Interviewer: The target is the KH-like domain of the GTPase Der from Levilactobacillus brevis: KRVQSATLNDVVMDAIALNPTPSDNGKRLRVYYATQVAIAPPTFVVFVNDPKMMHFSYERFLENQIREHFDFEGTPIHLIERARK

The starting nanobody is: EVQLVESGGGVVQPGRSLRLSCAASGFLIGLKRMHWVRQAPGKGLEWIGNIHADGSILYNPSLKSLVTISRDDSTNTLYLQMNSLRAEDTAIYYCARIDYDYETGDVFVYWGKGTLVTVSS

The two are predicted to dock like this:
Amino acid sequence: KRVQSATLNDVVMDAIALNPTPSDNGKRLRVYYATQVAIAPPTFVVFVNDPKMMHFSYERFLENQIREHFDFEGTPIHLIERARK
Amino acid sequence: EVQLVESGGGVVQPGRSLRLSCAASGFLIGLKRMHWVRQAPGKGLEWIGNIHADGSILYNPSLKSLVTISRDDSTNTLYLQMNSLRAEDTAIYYCARIDYDYETGDVFVYWGKGTLVTVSS
């Protein structure tokens, strides 16, 4: 199952708006956009300013938002962080 | 100036229906993705759903059977119809406009004042 990129980004942006990304020493994890790169298993790349700032708990939050909104219940999904240049 | 004002809340008995309104000013509601969000006492924010500029609607799957979002562009008003209300639906209900800056990753939320819905037997 492949989701539309525009809808994926709406879900991710809305999740961030309601549960702000982690910050550390005045630096905030910023998510610029997301895209789906595989379907079996569903795999999503989020482009961020600093992948090392993606805490486990926040990554799980985003995974759960994607799983719930696109009806991947019971399906393992993968979230990968990449720096945007 | 962007302003959002919710109305229609109140005390209602379980099993009843309620329609909330969100009057927008300072922008055209039909040109923005608009959201309904609620916050139950002592809980975090729960996203209910949104309506896109093109009229397409996305709902929180856990609430999908209970709510209907609509918009009237001629009155610049967003609506939330809630059915079969239960005590757990007691919350402050907000409409929101979420703006996102793709270049910086910044997120801005314009909140309404909220309208309280209390479901009580």
């Amino acid at each position: 199952k492949r989701v539309q990129s525009a809808t994926l980004n709406d879900v991710v942006m809305d999740a961030i708006a309601l549960n702000p990304t982690p910050s550390d020493n005045g630096k905030r994890l910023r998510v610029y956009y997301a895209t789906q790169v595989a379907i079996a298993p569903p795999t999503f790349v989020v482009f961020v300013n600093d992948p090392k700032m993606m805490h486990f708990s926040y990554e799980r939050f985003l995974e759960n938002q994607i799983r719930e909104h696109f009806d991947f219940e019971g399906t393992p999904i993968h979230l990968i962080e990449r720096a945007r240049k | 100036e962007v302003q959002l004002v919710e109305s229609g809340g109140g005390v209602v008995q379980p099993g009843r229906s309620l329609r909330l309104s969100c009057a927008a000013s300072g922008f055209l509601i039909g040109l923005k993705r608009m959201h309904w969000v609620r916050q139950a006492p002592g809980k975090g924010l729960e996203w209910i759903g949104n309506i896109h500029a093109d009229g397409s609607i996305l709902y929180n799957p856990s609430l999908k059977s209970l709510v209907t979002i609509s918009r009237d562009d001629s009155t610049n008003t967003l609506y939330l119809q809630m059915n079969s209300l239960r005590a757990e639906d007691t919350a402050i209900y907000y409409c929101a406009r979420i703006d996102y800056d793709y270049e910086t990753g910044d997120v801005f939320v314009y909140w309404g004042k909220g309208t309280l819905v209390t479901v009580s037997s």

All structures and binding effects here come from computation rather than measurement.

Numbering sequentially along each chain, what does Y100I in the binder's CDR3 do?

Designer: Y100 has no contacts to report, since the starting design cannot be placed reliably. The variant is slightly superior by the score and becomes the baseline. I100 rests against target M13, plausibly a hydrophobic match.

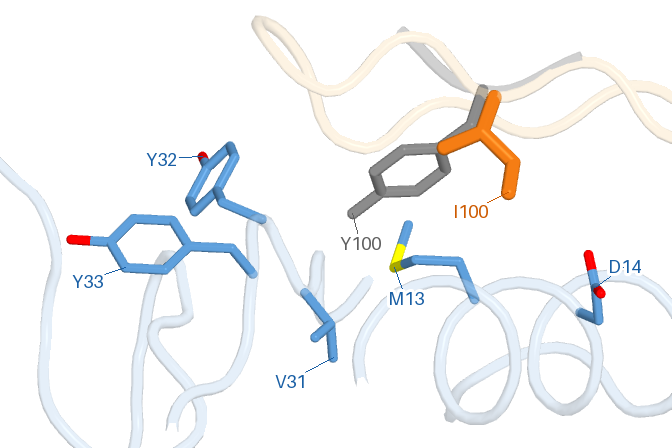
Y100I near target M13, V31 and Y32, with the old side chain gray, the new one orange and target residues blue. Dashes in these pictures mark polar contacts in a single prediction; the discussion ignores those that don't recur across predictions.

Interviewer: In CDR1, R33 lies against target D10 and forms salt bridges with D10 and D14. What about R33K?

Designer: The calculation disfavors it, so R33 stays. No dependable pose emerges, suggesting that positive charge alone is insufficient in this background.

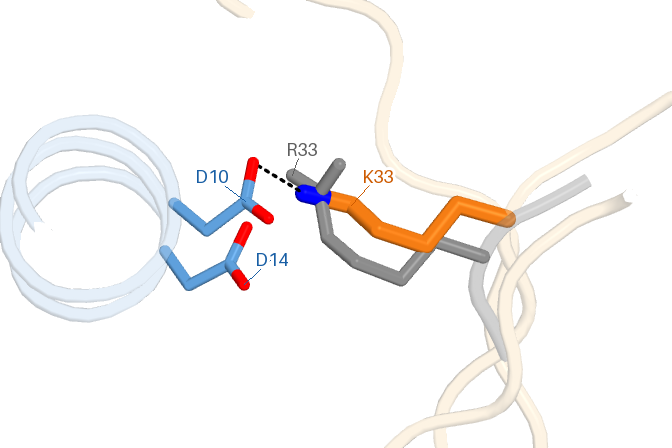
R33K beside target D10 and D14.

Interviewer: T104 in CDR3 makes a backbone hydrogen bond to target R30. And T104Y?

Designer: The score is essentially unchanged, and T104 remains. The pose becomes uncertain, so contacts cannot explain the tie.

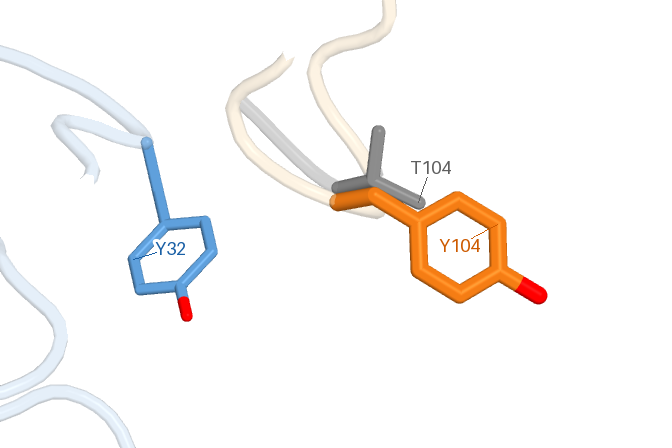
T104Y near target Y32.

Interviewer: L58 in CDR2 leans on target H69. How does L58R fare?

Designer: It is predicted to stabilize the complex and is carried forward. R58 meets target T7, while binder I98 loses contact with target D14. Arginine may suit this acidic neighborhood, though it shows no salt bridge here.

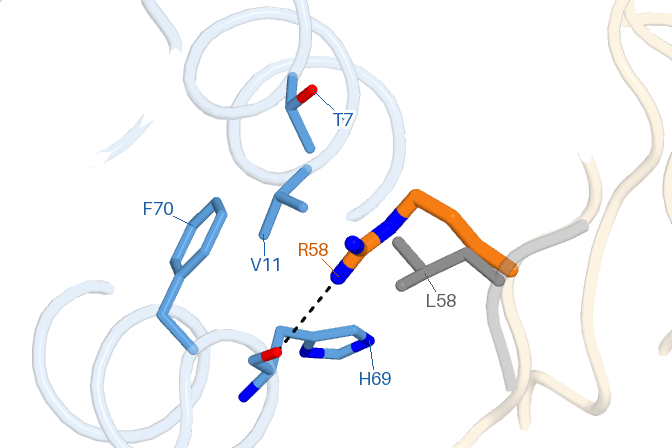
L58R among target T7, V11, H69 and F70.

Interviewer: What about L31N+R33K+I100H? L31 in CDR1 has no steady partner, R33 pairs with target D10 and D14, and I100 touches target M13.

Designer: The predicted effect is positive, and all three enter the baseline. N31 remains unengaged, K33 keeps both salt bridges, and H100 retains target M13 while hydrogen bonding to the V31 backbone. Binder N50 gains a hydrogen bond to target D10, and R58 gains one to that residue's backbone, although I98 leaves target L18. The richer polar network may help, but no single mutation can take the credit.

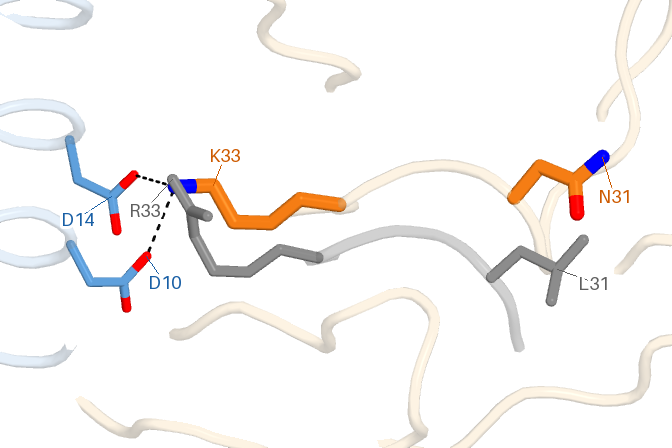
R33K and L31N, with target D10 and D14.

Interviewer: K33 bridges those aspartates, and E103 in CDR3 has a backbone hydrogen bond to target R84. What follows from K33N+E103T?

Designer: This variant is inferior by the score and is dropped. T103 preserves the backbone bond, but N33 has no lasting contact, and binder R58 loses a hydrogen bond to target H69. Removing the charge facing the aspartates is the likelier cause.

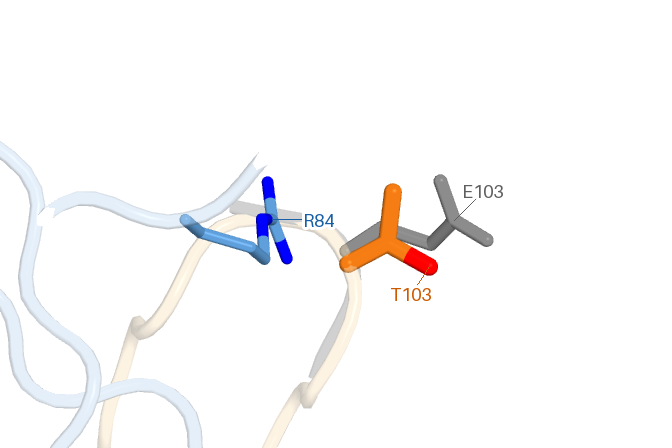
E103T beside target R84.

Interviewer: In CDR3, H100 contacts target M13 and V31, while V107 touches target A17. What does H100Y+V107I give?

Designer: A slightly positive predicted effect, making this the baseline. Y100 keeps target M13 but gives up the V31 bond, and I107 reaches both I16 and A17 on the target helix. The extra hydrophobic contact may outweigh the lost bond.

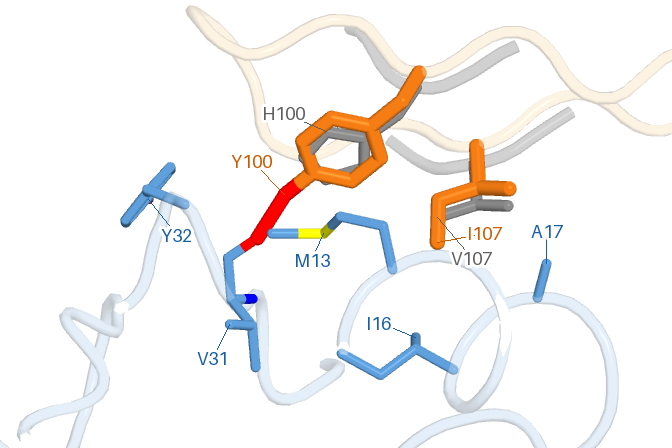
H100Y+V107I with target M13, I16, A17 and V31.

Interviewer: R58 now lies against target D10, V11 and H69, forms salt bridges with D10 and D14, and hydrogen bonds to H69 and the D10 backbone. What happens with R58K?

Designer: It is predicted to destabilize the complex greatly, so R58 stays. K58 only grazes target T7. Despite some new contacts elsewhere, binder N50 loses its bonds to both aspartates, and Y102 its bond to target R84. Arginine's broad guanidinium group probably organizes a network that lysine's amine cannot.

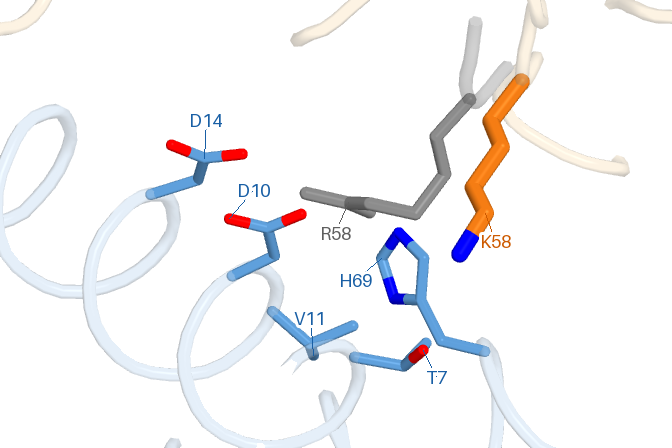
R58K among target T7, D10, V11, D14 and H69.

Interviewer: Neither L28 in CDR1 nor I57 in CDR2 consistently touches the target. And L28S+I57T?

Designer: The calculation is about neutral, and the baseline holds. Neither replacement engages the target, which may explain the tie, although binder Y100 picks up contacts with target Y32.

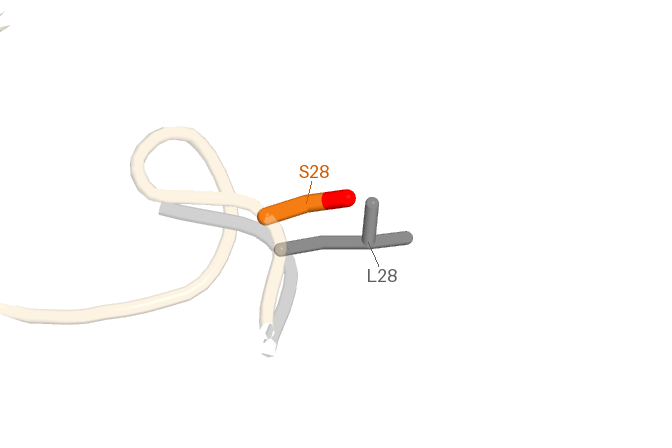
L28S, with no target residue close enough to draw.

Interviewer: How about E103D, at the position with a backbone bond to target R84?

Designer: The predicted effect is negligible, so E103 stays. D103 keeps that bond, which presumably depends little on the side chain. Binder W47 gains contact with target D14, while T104 loses its bond to target R30.

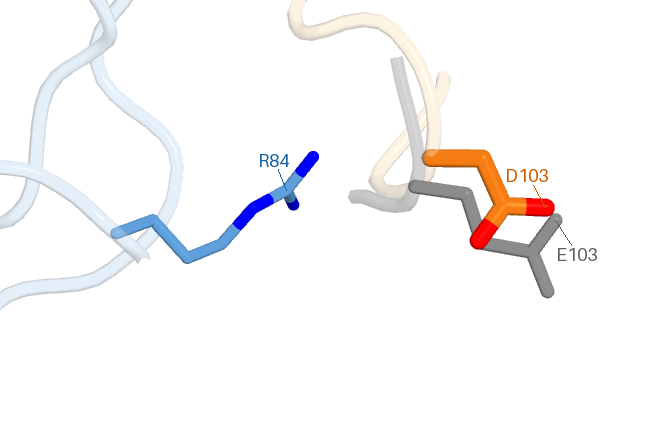
E103D beside target R84.

Interviewer: Consider L28S+H52K+Y100H. L28 is unengaged, H52 in CDR2 hydrogen bonds to target D10, and Y100 touches target M13.

Designer: It is roughly level by the score and is not kept. K52 forms a salt bridge with target D10, H100 contacts target M13, Y32 and the V31 backbone, and binder W47 meets target D14. Perhaps another positive charge adds little where K33 and R58 already serve the aspartates.

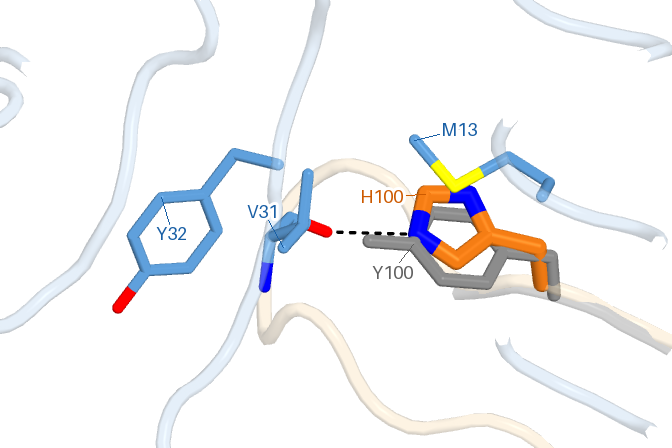
Y100H with target M13, V31 and Y32.

Interviewer: What of H52R+R58H+T104Y? These positions supply, respectively, a bond to target D10, the network spanning the aspartates and H69, and a backbone bond to R30.

Designer: The calculation strongly disfavors it, leaving the baseline intact. R52 pairs with target D10 and Y104 keeps the backbone bond, but H58 has no stable partner. Binder N50 loses both aspartates and V37 loses target L18, while Y100 and Y102 gain contacts. Losing R58 is the likeliest cause, given the result for R58K.

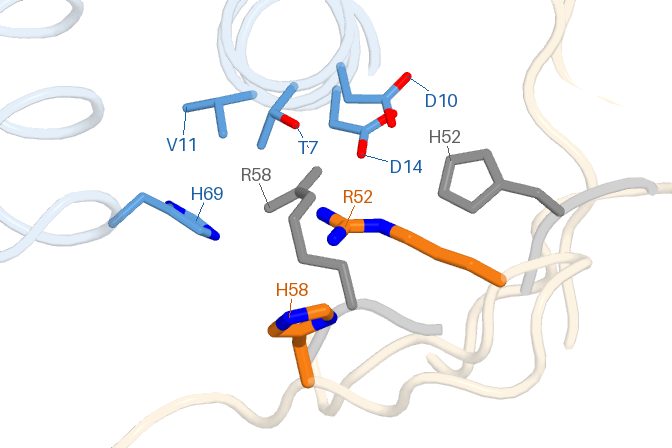
R58H and H52R with target T7, D10, V11, D14 and H69.

Interviewer: And H52K+Y100H alone, changing the residues that touch target D10 and M13?

Designer: The score hardly moves, and neither mutation is adopted. K52 again forms its salt bridge, H100 keeps target M13 and bonds to the V31 backbone, and binder Y102 meets target Y33. The similar outcome without L28S suggests that mutation matters little.

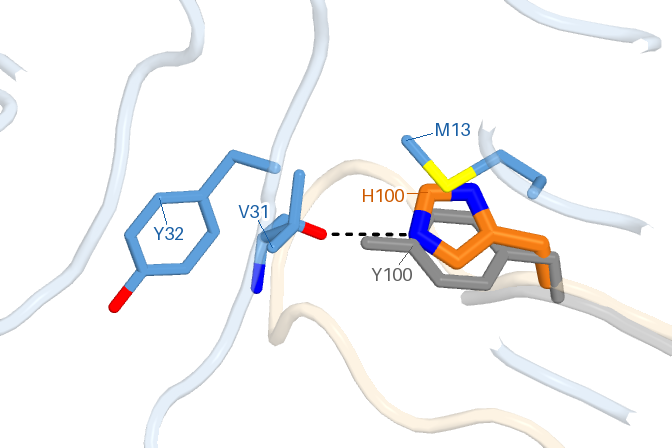
Y100H near target M13, V31 and Y32.

Interviewer: K33 still pairs with target D10 and D14. What does the reversion K33R do?

Designer: The predicted effect is strongly negative, so K33 remains. No reliable pose is found. Since arginine is preferred in an earlier baseline, the choice seems to depend on the surrounding binder residues, though the contacts do not show why.

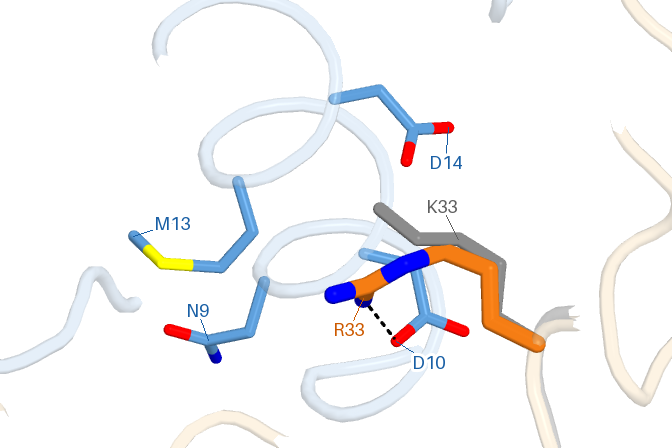
K33R near target N9, D10, M13 and D14, with the old binder laid onto the new pose.

Interviewer: Both K33 and R58 engage those aspartates. What about reverting them together, K33R+R58L?

Designer: That variant is far inferior by the score and is discarded. R33 makes both salt bridges, but L58 touches only target H69, and binder N50 and H52 lose their aspartate bonds. New contacts from binder H35, I98 and Y100 apparently cannot replace the network around R58.

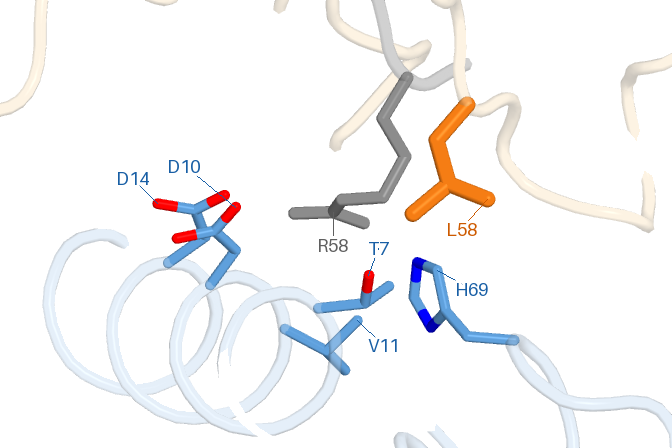
R58L among target T7, D10, V11, D14 and H69.

Interviewer: In CDR3, Y100 rests on target M13 and V109 just brushes target A17. How does Y100H+V109I fare?

Designer: It is slightly favored by the calculation and becomes the baseline. H100 lies against target M13 and hydrogen bonds to its backbone, while I109 settles onto target A17. The larger aliphatic side chain may fill space better, but its effect is not isolated.

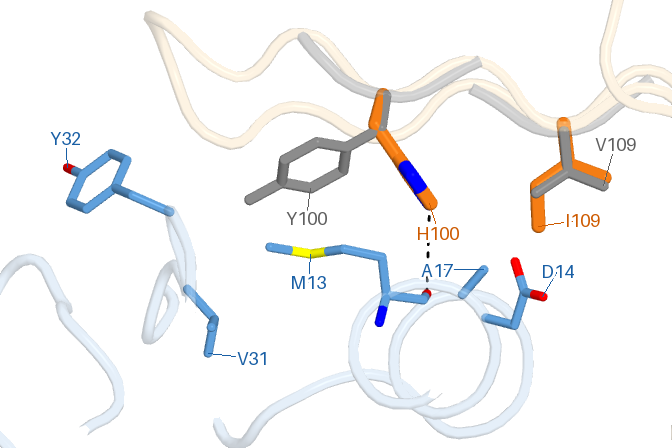
Y100H+V109I with target M13, D14, A17, V31 and Y32.

Interviewer: Which design comes out best overall?

Designer: This one, carrying L31N+R33K+L58R+Y100H+V107I+V109I. It is far superior to the start by the score, with moderate confidence in its predicted interface: EVQLVESGGGVVQPGRSLRLSCAASGFLIGNKKMHWVRQAPGKGLEWIGNIHADGSIRYNPSLKSLVTISRDDSTNTLYLQMNSLRAEDTAIYYCARIDHDYETGDIFIYWGKGTLVTVSS

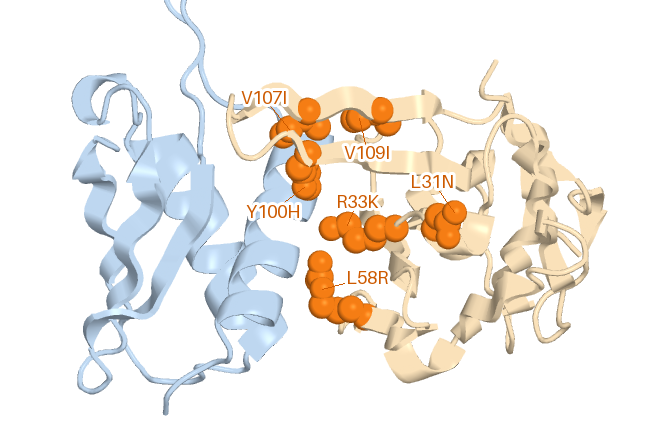
The whole final complex, with the target pale blue, the binder pale orange and side chains that differ from the start as orange spheres.

Interviewer: What does this target want from a binder?

Designer: The predictions favor positive charges and hydrogen bond donors around target D10 and D14: arginine at binder position 58 and, in this background, lysine at 33, supported by N50 and H52.

They also favor hydrophobic cover nearby. Binder I98, I107 and I109 cover target A17, with I107 reaching I16. Framework V37, W47 and W111 meet target L18, and framework P61 meets target E68 and H69. Binder position 100 takes a side chain that can lie against target M13, as isoleucine, tyrosine and histidine all do. Binder residues 102 to 104 hold target R84 and R30 through backbone bonds, and D106 adds a salt bridge to R30.

The calculations argue against replacing binder R58 or K33 once their network has formed, even with a residue of the same charge, and show no clear gain from another positive charge at 52 or from changes at the unengaged positions 28 and 57.